User: The target is a PRD domain-containing protein from Leuconostoc mesenteroides.

Target sequence: MTQLIESALTLIRHDLLPDIDSSNLNYQRLIVHLRFFVDRLLDESHIQKGENSFDNVMSQHLSESLQKRYTSSYQCAQRVINYFEKQTKQKTGVNEQVYLTMHLQRIVDSSI

Starting nanobody, numbered sequentially like the target: EVQLVESGGGLVQAGGSLRLSCVASGIGVSIDIMAWYRQPPGNERDWVATILQDLLFYADSVKGRFTVSRDNAKNTLYLQMNSLEPEDTATYYCWDFMDQIWGQGTLVTVSS

The predicted pose of the binder on its target:
């Protein structure tokens, strides 16, 4: 768990947020999200708590819109997700792409 | 800590209109990505509409009849439902995508 999160934060820092401050509340929310995300990936034998069935129609519209509107955060999130999928040998739903993109974008927005 | 409370449901005749409200409250509340879902009696929860900042997305079954809007000053999401049909009968829920929180729902019954 710790190594996956440290590697993800390294990717994020190099790809999108080189000057992120650990006292930033949105950064702390990102770390918490990454921990829950890794927990969901490692618990593949159980259906996700609090998140039910995959909603393809809504999630695809959101993902396409985020890719256009927040391209840098979207691409960074995709690289982190690809890393996690490779390490855990698990597939993720499109909702994880949306969640991570928005967590990253909130940090980007707070740096202005 | 974020809470969502839906209101405005009730009984309406086919062809009628209703406006639902979803009030978000709590510390750190954000209504950046909000959605409406509905659960017809005895069925699964279906996506209805999503607002992502100023972008609006609708399920095909409600396009042209339903409109989502938002009042940021009141942290309130609205669903205007026109030309209601008996098939629109359901409990309607708002969903805070980033916090993964559902409201308790408001029942809409459309009579023929």

Expert: All structures and binding effects here are predicted from computer models, not measured.

User: With L52Q in CDR2 and F97W in CDR3, how does the mutant compare with the starting nanobody?

Expert: It is predicted to bind worse. One mutation makes a greasy side chain polar and the other enlarges a ring, but neither design settles into a reliable pose, so the cause is unclear. The starting sequence remains the template, the design each new mutant is built on and judged against.

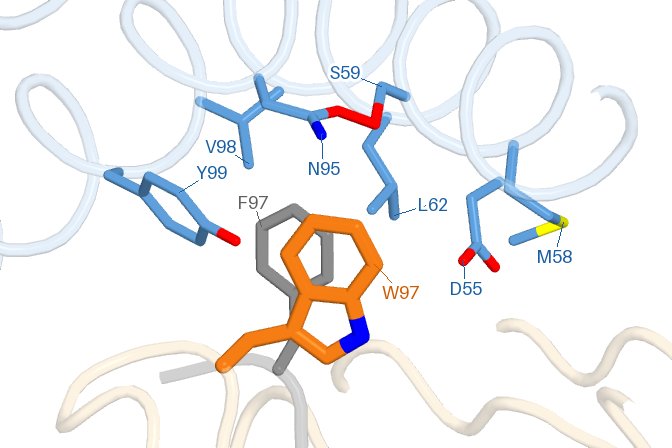
F97W near the target's Met58, Leu62 and Tyr99, with the old side chain gray, the new one orange and target residues blue. Each close-up shows one of several predicted models, with close polar atoms joined by dashes; some don't hold up in repeat predictions, and the text doesn't count them.

User: What is the expected outcome of D32Q in CDR1 together with F97M?

Expert: Binding is predicted to stay about the same. The binder loses a negative charge and trades a ring for a flexible hydrophobic chain, and its placement stays uncertain. The pair is not retained.

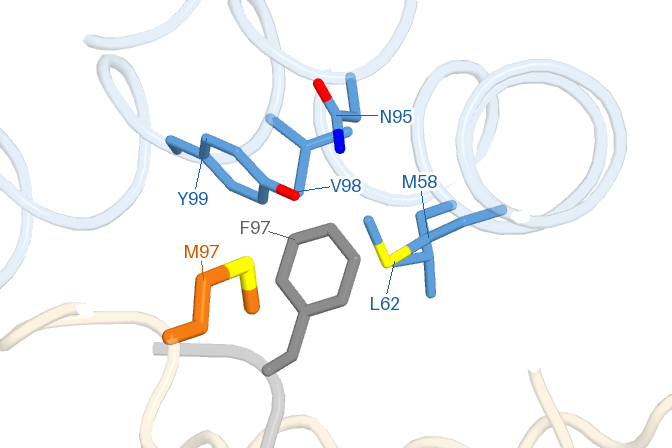
F97M with the target's Met58, Leu62 and Tyr99.

User: Would you keep or drop F57Y, in CDR2?

Expert: Either way; predicted binding hardly shifts. The added hydroxyl has no dependable partner in the model, and the template keeps Phe57.

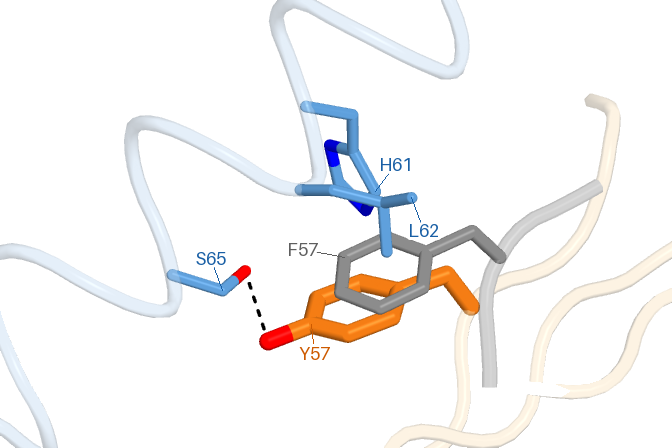
F57Y beside the target's His61, Leu62 and Ser65.

User: Claim: the D32T mutant is a better binder than the template. Agree or disagree?

Expert: Disagree; it is predicted to be about equal. This second neutral replacement for the binder's Asp32 also leaves the pose unresolved, so Asp32 stays.

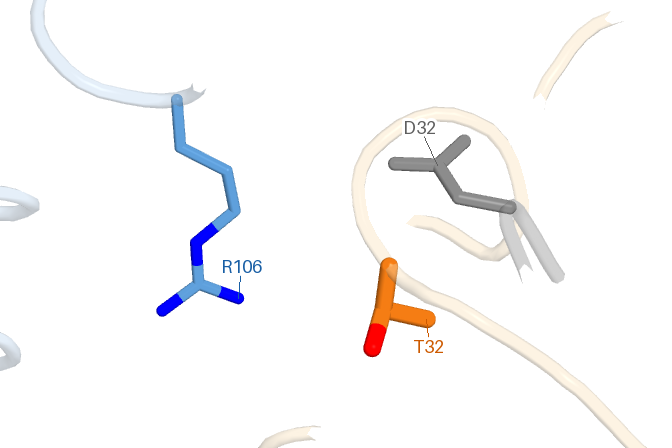
D32T and the target's Arg106.

User: Does M98E, in CDR3, weaken the binder's hold on the target?

Expert: Yes, the predicted hold is reduced, and Met98 stays. Glutamate puts a charge where a hydrophobic chain was, though there are no trustworthy contacts to show why that matters.

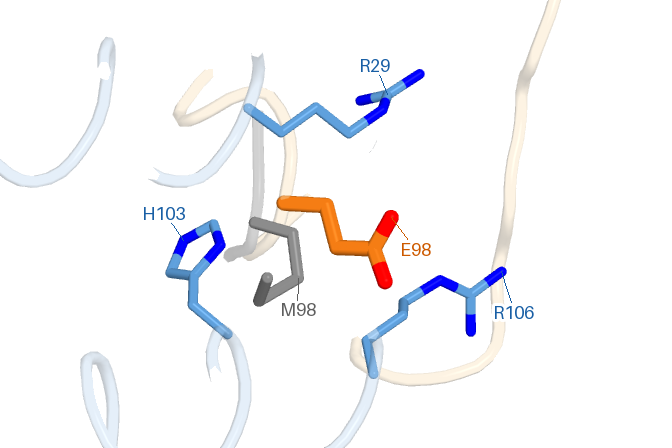
M98E near the target's Arg29, His103 and Arg106, with the old binder overlaid on the new pose.

User: Following D99N, also in CDR3, how does the binder compare with the template?

Expert: It binds comparably in the prediction. Asparagine preserves the shape while removing the charge, and the binder still has no clear placement. The template is unchanged.

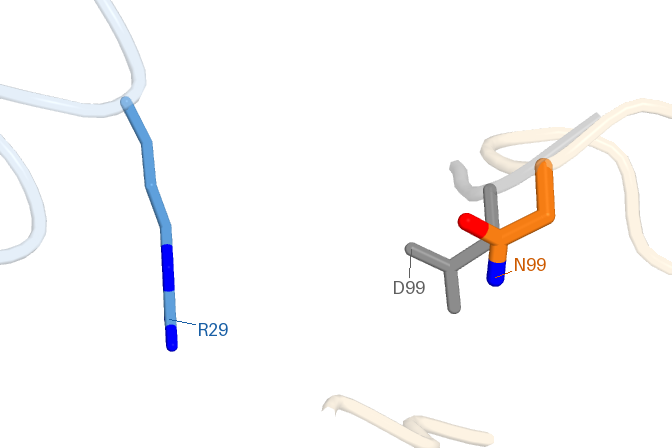
D99N and the target's Arg29.

User: What should we expect from T50L in CDR2?

Expert: Little change in predicted binding. The larger, greasier side chain does not establish a convincing interface, and Thr50 stays.

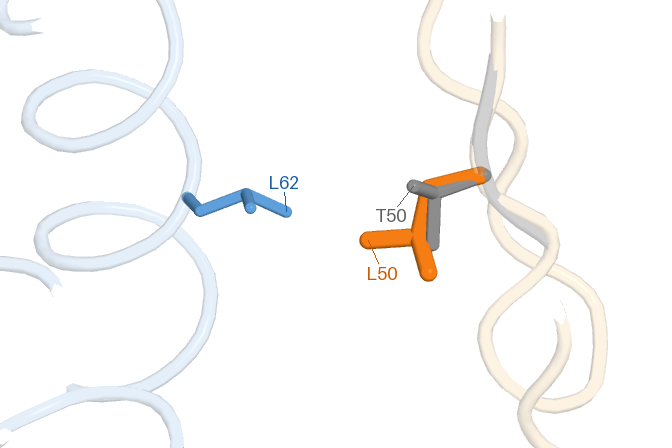
T50L by the target's Leu62, with the old binder superimposed on the new pose.

User: Keep or drop the mutant combining S30T in CDR1 and D54G in CDR2?

Expert: Either way; computed binding is about level. Adding a methyl group at one site and removing an acidic side chain at the other leaves the pose in doubt. Neither is carried forward.

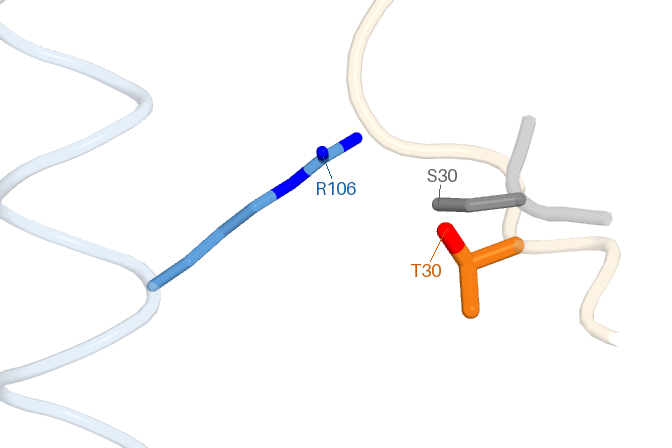
S30T and the target's Arg106.

User: Claim: L55V, in CDR2, makes a better binder. Agree?

Expert: Disagree; the two are predicted to bind about equally. Valine is a shorter hydrophobic residue, and no reliable contacts distinguish it from Leu55, which stays.

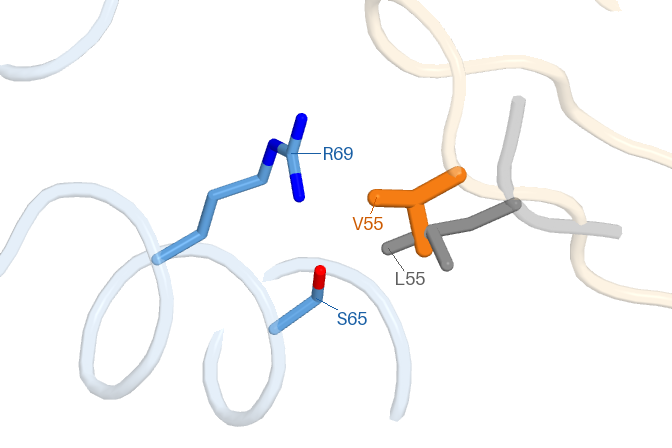
L55V near the target's Ser65 and Arg69.

User: Does D99I loosen the hold?

Expert: No, the modelled hold is essentially unaffected. The binder's Asp99 stays, though polar and hydrophobic replacements both seem tolerated. With the pose unsettled, that is weak evidence about its role.

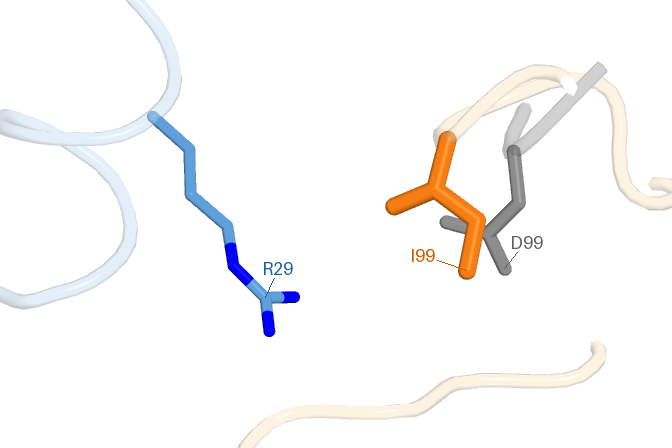
D99I and the target's Arg29.

User: How does the M98R mutant compare with the template?

Expert: It is predicted to bind worse and is dropped. Again there is no firm pose to inspect, but both charges have now fared worse than methionine, suggesting that binder position 98 prefers an uncharged, hydrophobic chain.

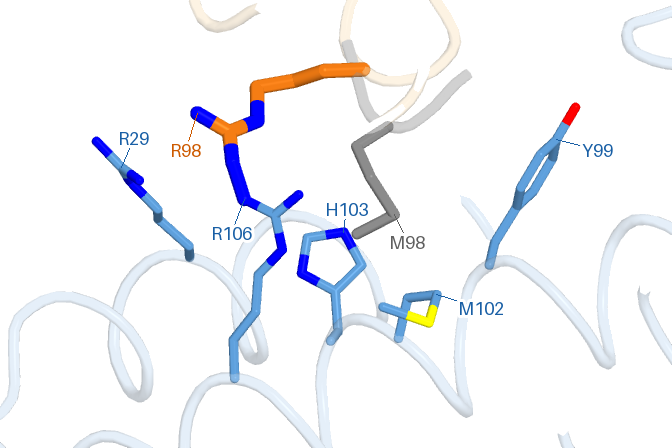
M98R among the target's Arg29, Met102, His103 and Arg106.

User: What is the expected outcome of F97Y?

Expert: Binding is predicted to improve, so this mutant becomes the template. A credible pose emerges, with the binder's Tyr97 resting against the target's Phe54, Leu62 and Tyr99. A ring suits that hydrophobic patch, but phenylalanine has one too, and the contacts do not reveal what the hydroxyl adds.

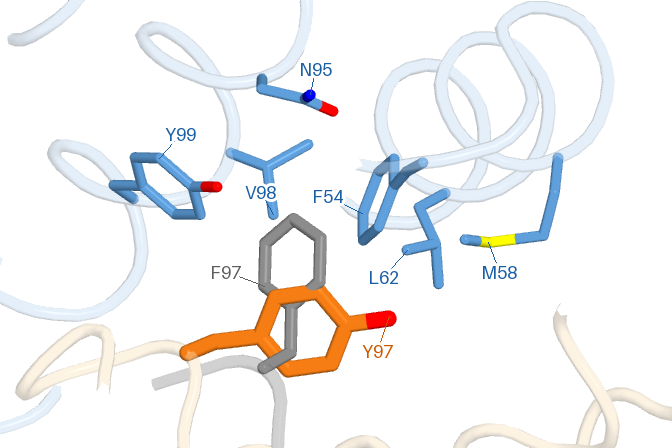
F97Y with the target's Phe54, Met58, Leu62 and Tyr99.

User: Would you keep or drop Y97R?

Expert: Drop it; predicted binding suffers. Tyrosine's contacts with the target's Phe54, Leu62 and Tyr99 give way to an uncertain pose. Burying a charge among those side chains is probably costly.

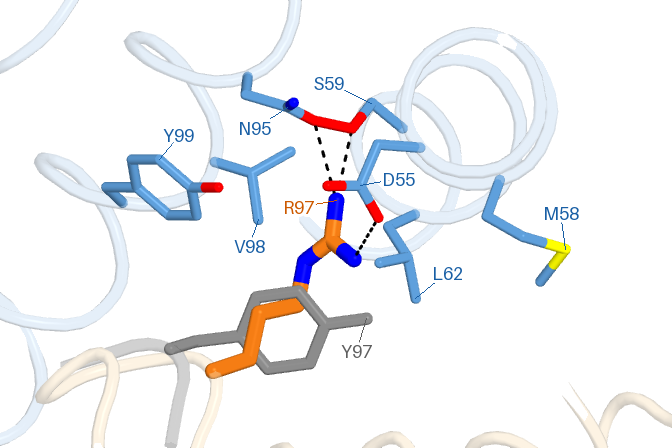
Y97R near the target's Asp55, Met58, Leu62 and Tyr99.

User: Claim: D54E with Y97E binds better than the template. Agree or disagree?

Expert: Disagree; it is predicted to bind worse, and the template stands. There, the binder's Asp54 forms a salt bridge with the target's Arg69 while Tyr97 lies on the hydrophobic patch. The mutant has no well-defined pose. A charge at 97 is a plausible cause, but lengthening the acid at 54 could also contribute.

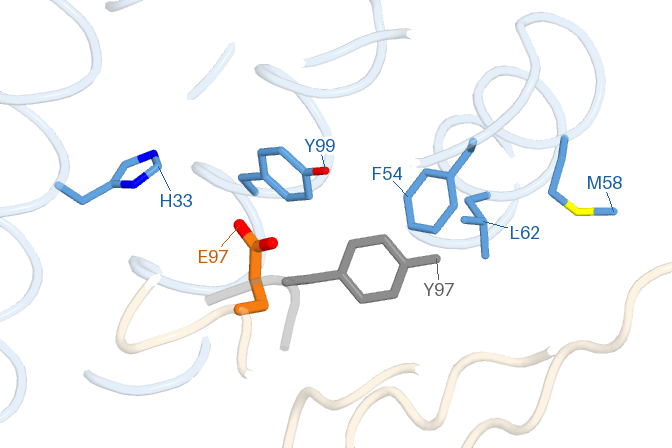
Y97E with the target's Phe54, Met58, Leu62 and Tyr99.

User: Do Q53D and F57Q, both in CDR2, reduce the hold?

Expert: No, the predicted hold becomes far firmer, and this is the new template. The binder's Gln53 both touched and hydrogen-bonded to the target's Tyr70. Asp53 keeps the hydrogen bond and adds a salt bridge to Arg106. The binder's Phe57 leaned on the target's Leu62, whereas Gln57 lies against His61 and hydrogen-bonds to its backbone and to Ser65.

The pose also shifts. The binder's Ala35 and Thr50 reach the target's Met58, and Tyr97 leaves the target's Phe54 but gains a hydrogen bond to Ser59. In CDR1, Ile27 loses a backbone hydrogen bond to the target's Arg29, and Ser30 parts from Arg106. Better polar pairing probably helps, but neither mutation can be credited alone.

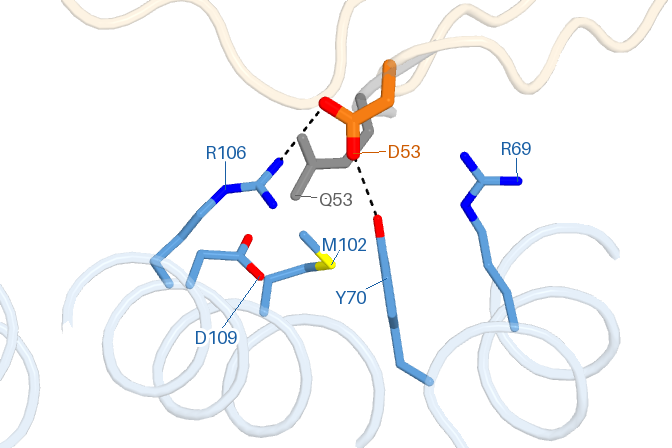
Q53D near the target's Arg69, Tyr70 and Arg106.

User: Following Y97D, how does the binder compare with this template?

Expert: It is predicted to bind far worse and is discarded. The binder's Tyr97 touches the target's Met58, Leu62, Asn95, Val98 and Tyr99, besides bonding to Ser59; Asp97 reaches only Tyr99. The binder shifts, its Ala35 and Thr50 leaving Met58 and its Ile33 moving from Leu62 to the target's Tyr99. New contacts from the binder's Gly28 to Arg29 and Trp47 to Phe54 apparently cannot compensate. A short, charged side chain seems badly matched to this greasy surface.

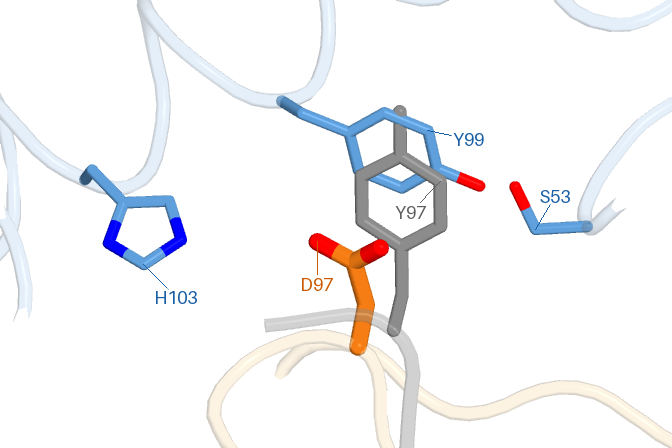
Y97D with the target's Ser53, Tyr99 and His103, the old binder overlaid on the new pose.

User: What is the likely outcome of Y97L?

Expert: It is predicted to bind more tightly, making this the template. Of tyrosine's partners, Leu97 retains only the target's Met58. Elsewhere, the binder's Trp47 gains contact with Val57 and its Leu52 with Tyr70, while its Asp32 loses a salt bridge to Arg106, Ile33 leaves Leu62 and Ala35 leaves Met58. These contacts do not readily explain the gain. Perhaps a compact hydrophobic residue lets its neighbours fit better; a ring and a hydrogen bond at 97 appear dispensable.

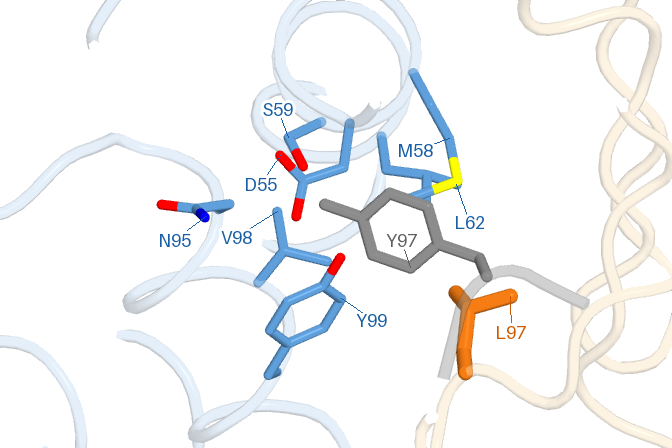
Y97L among the target's Met58, Ser59, Leu62 and Tyr99.

User: Would you keep or drop S30N?

Expert: Either way; predicted binding is about the same, so Ser30 stays. Neither serine nor asparagine makes a lasting contact with the target, which may explain the indifference. The binder's Gln100 loses contact with the target's Tyr99 at no apparent cost.

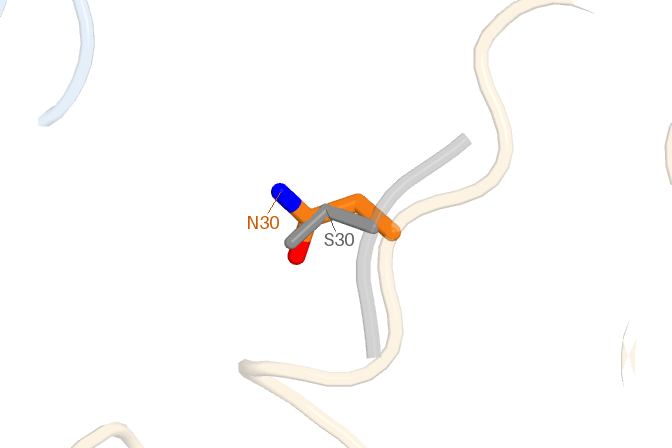
S30N, with no target residue close enough to be drawn.

User: Which design is best overall?

Expert: The one carrying Q53D, F57Q and, by way of tyrosine, F97L. It is predicted to bind far better than the start, with moderate confidence in the interface.

Final sequence: EVQLVESGGGLVQAGGSLRLSCVASGIGVSIDIMAWYRQPPGNERDWVATILDDLLQYADSVKGRFTVSRDNAKNTLYLQMNSLEPEDTATYYCWDLMDQIWGQGTLVTVSS

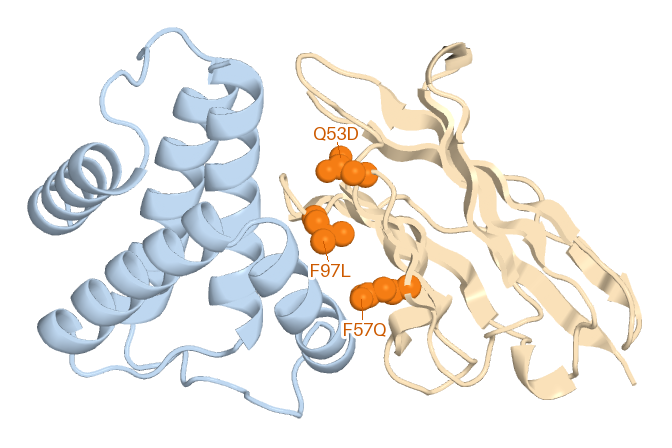
The final complex, with the target pale blue, the binder pale orange and side chains that differ from the start as orange spheres.

User: What does this target want from a binder?

Expert: The predictions favor a hydrophobic centre with polar partners around it. The binder's Leu97, Trp95, Thr50 and Leu52, with framework residues Tyr37, Trp47 and Trp102, cover a surface that includes the target's Phe54, Val57, Met58, Leu62, Leu66 and Tyr99. The binder's Ile33 and Met98 lie against Met102 and Arg106. Most of these positions were never varied alone, so their roles are inferred from the model.

In CDR2, the favored arrangement has short acids at 53 and 54, facing the target's Arg106 and Arg69, and glutamine at 57, bonding to Ser65 and the backbone of His61 and Leu62. The evidence for 53 and 57 comes only as a pair.

In CDR3, the predictions favor leucine over tyrosine at 97 and support retaining methionine at 98. They argue against charge of either sign at both positions, even with the target's Arg106 beside 98. The changes tried at binder positions 30, 32, 55 and 99 offer little, though most were judged before a reliable pose emerged.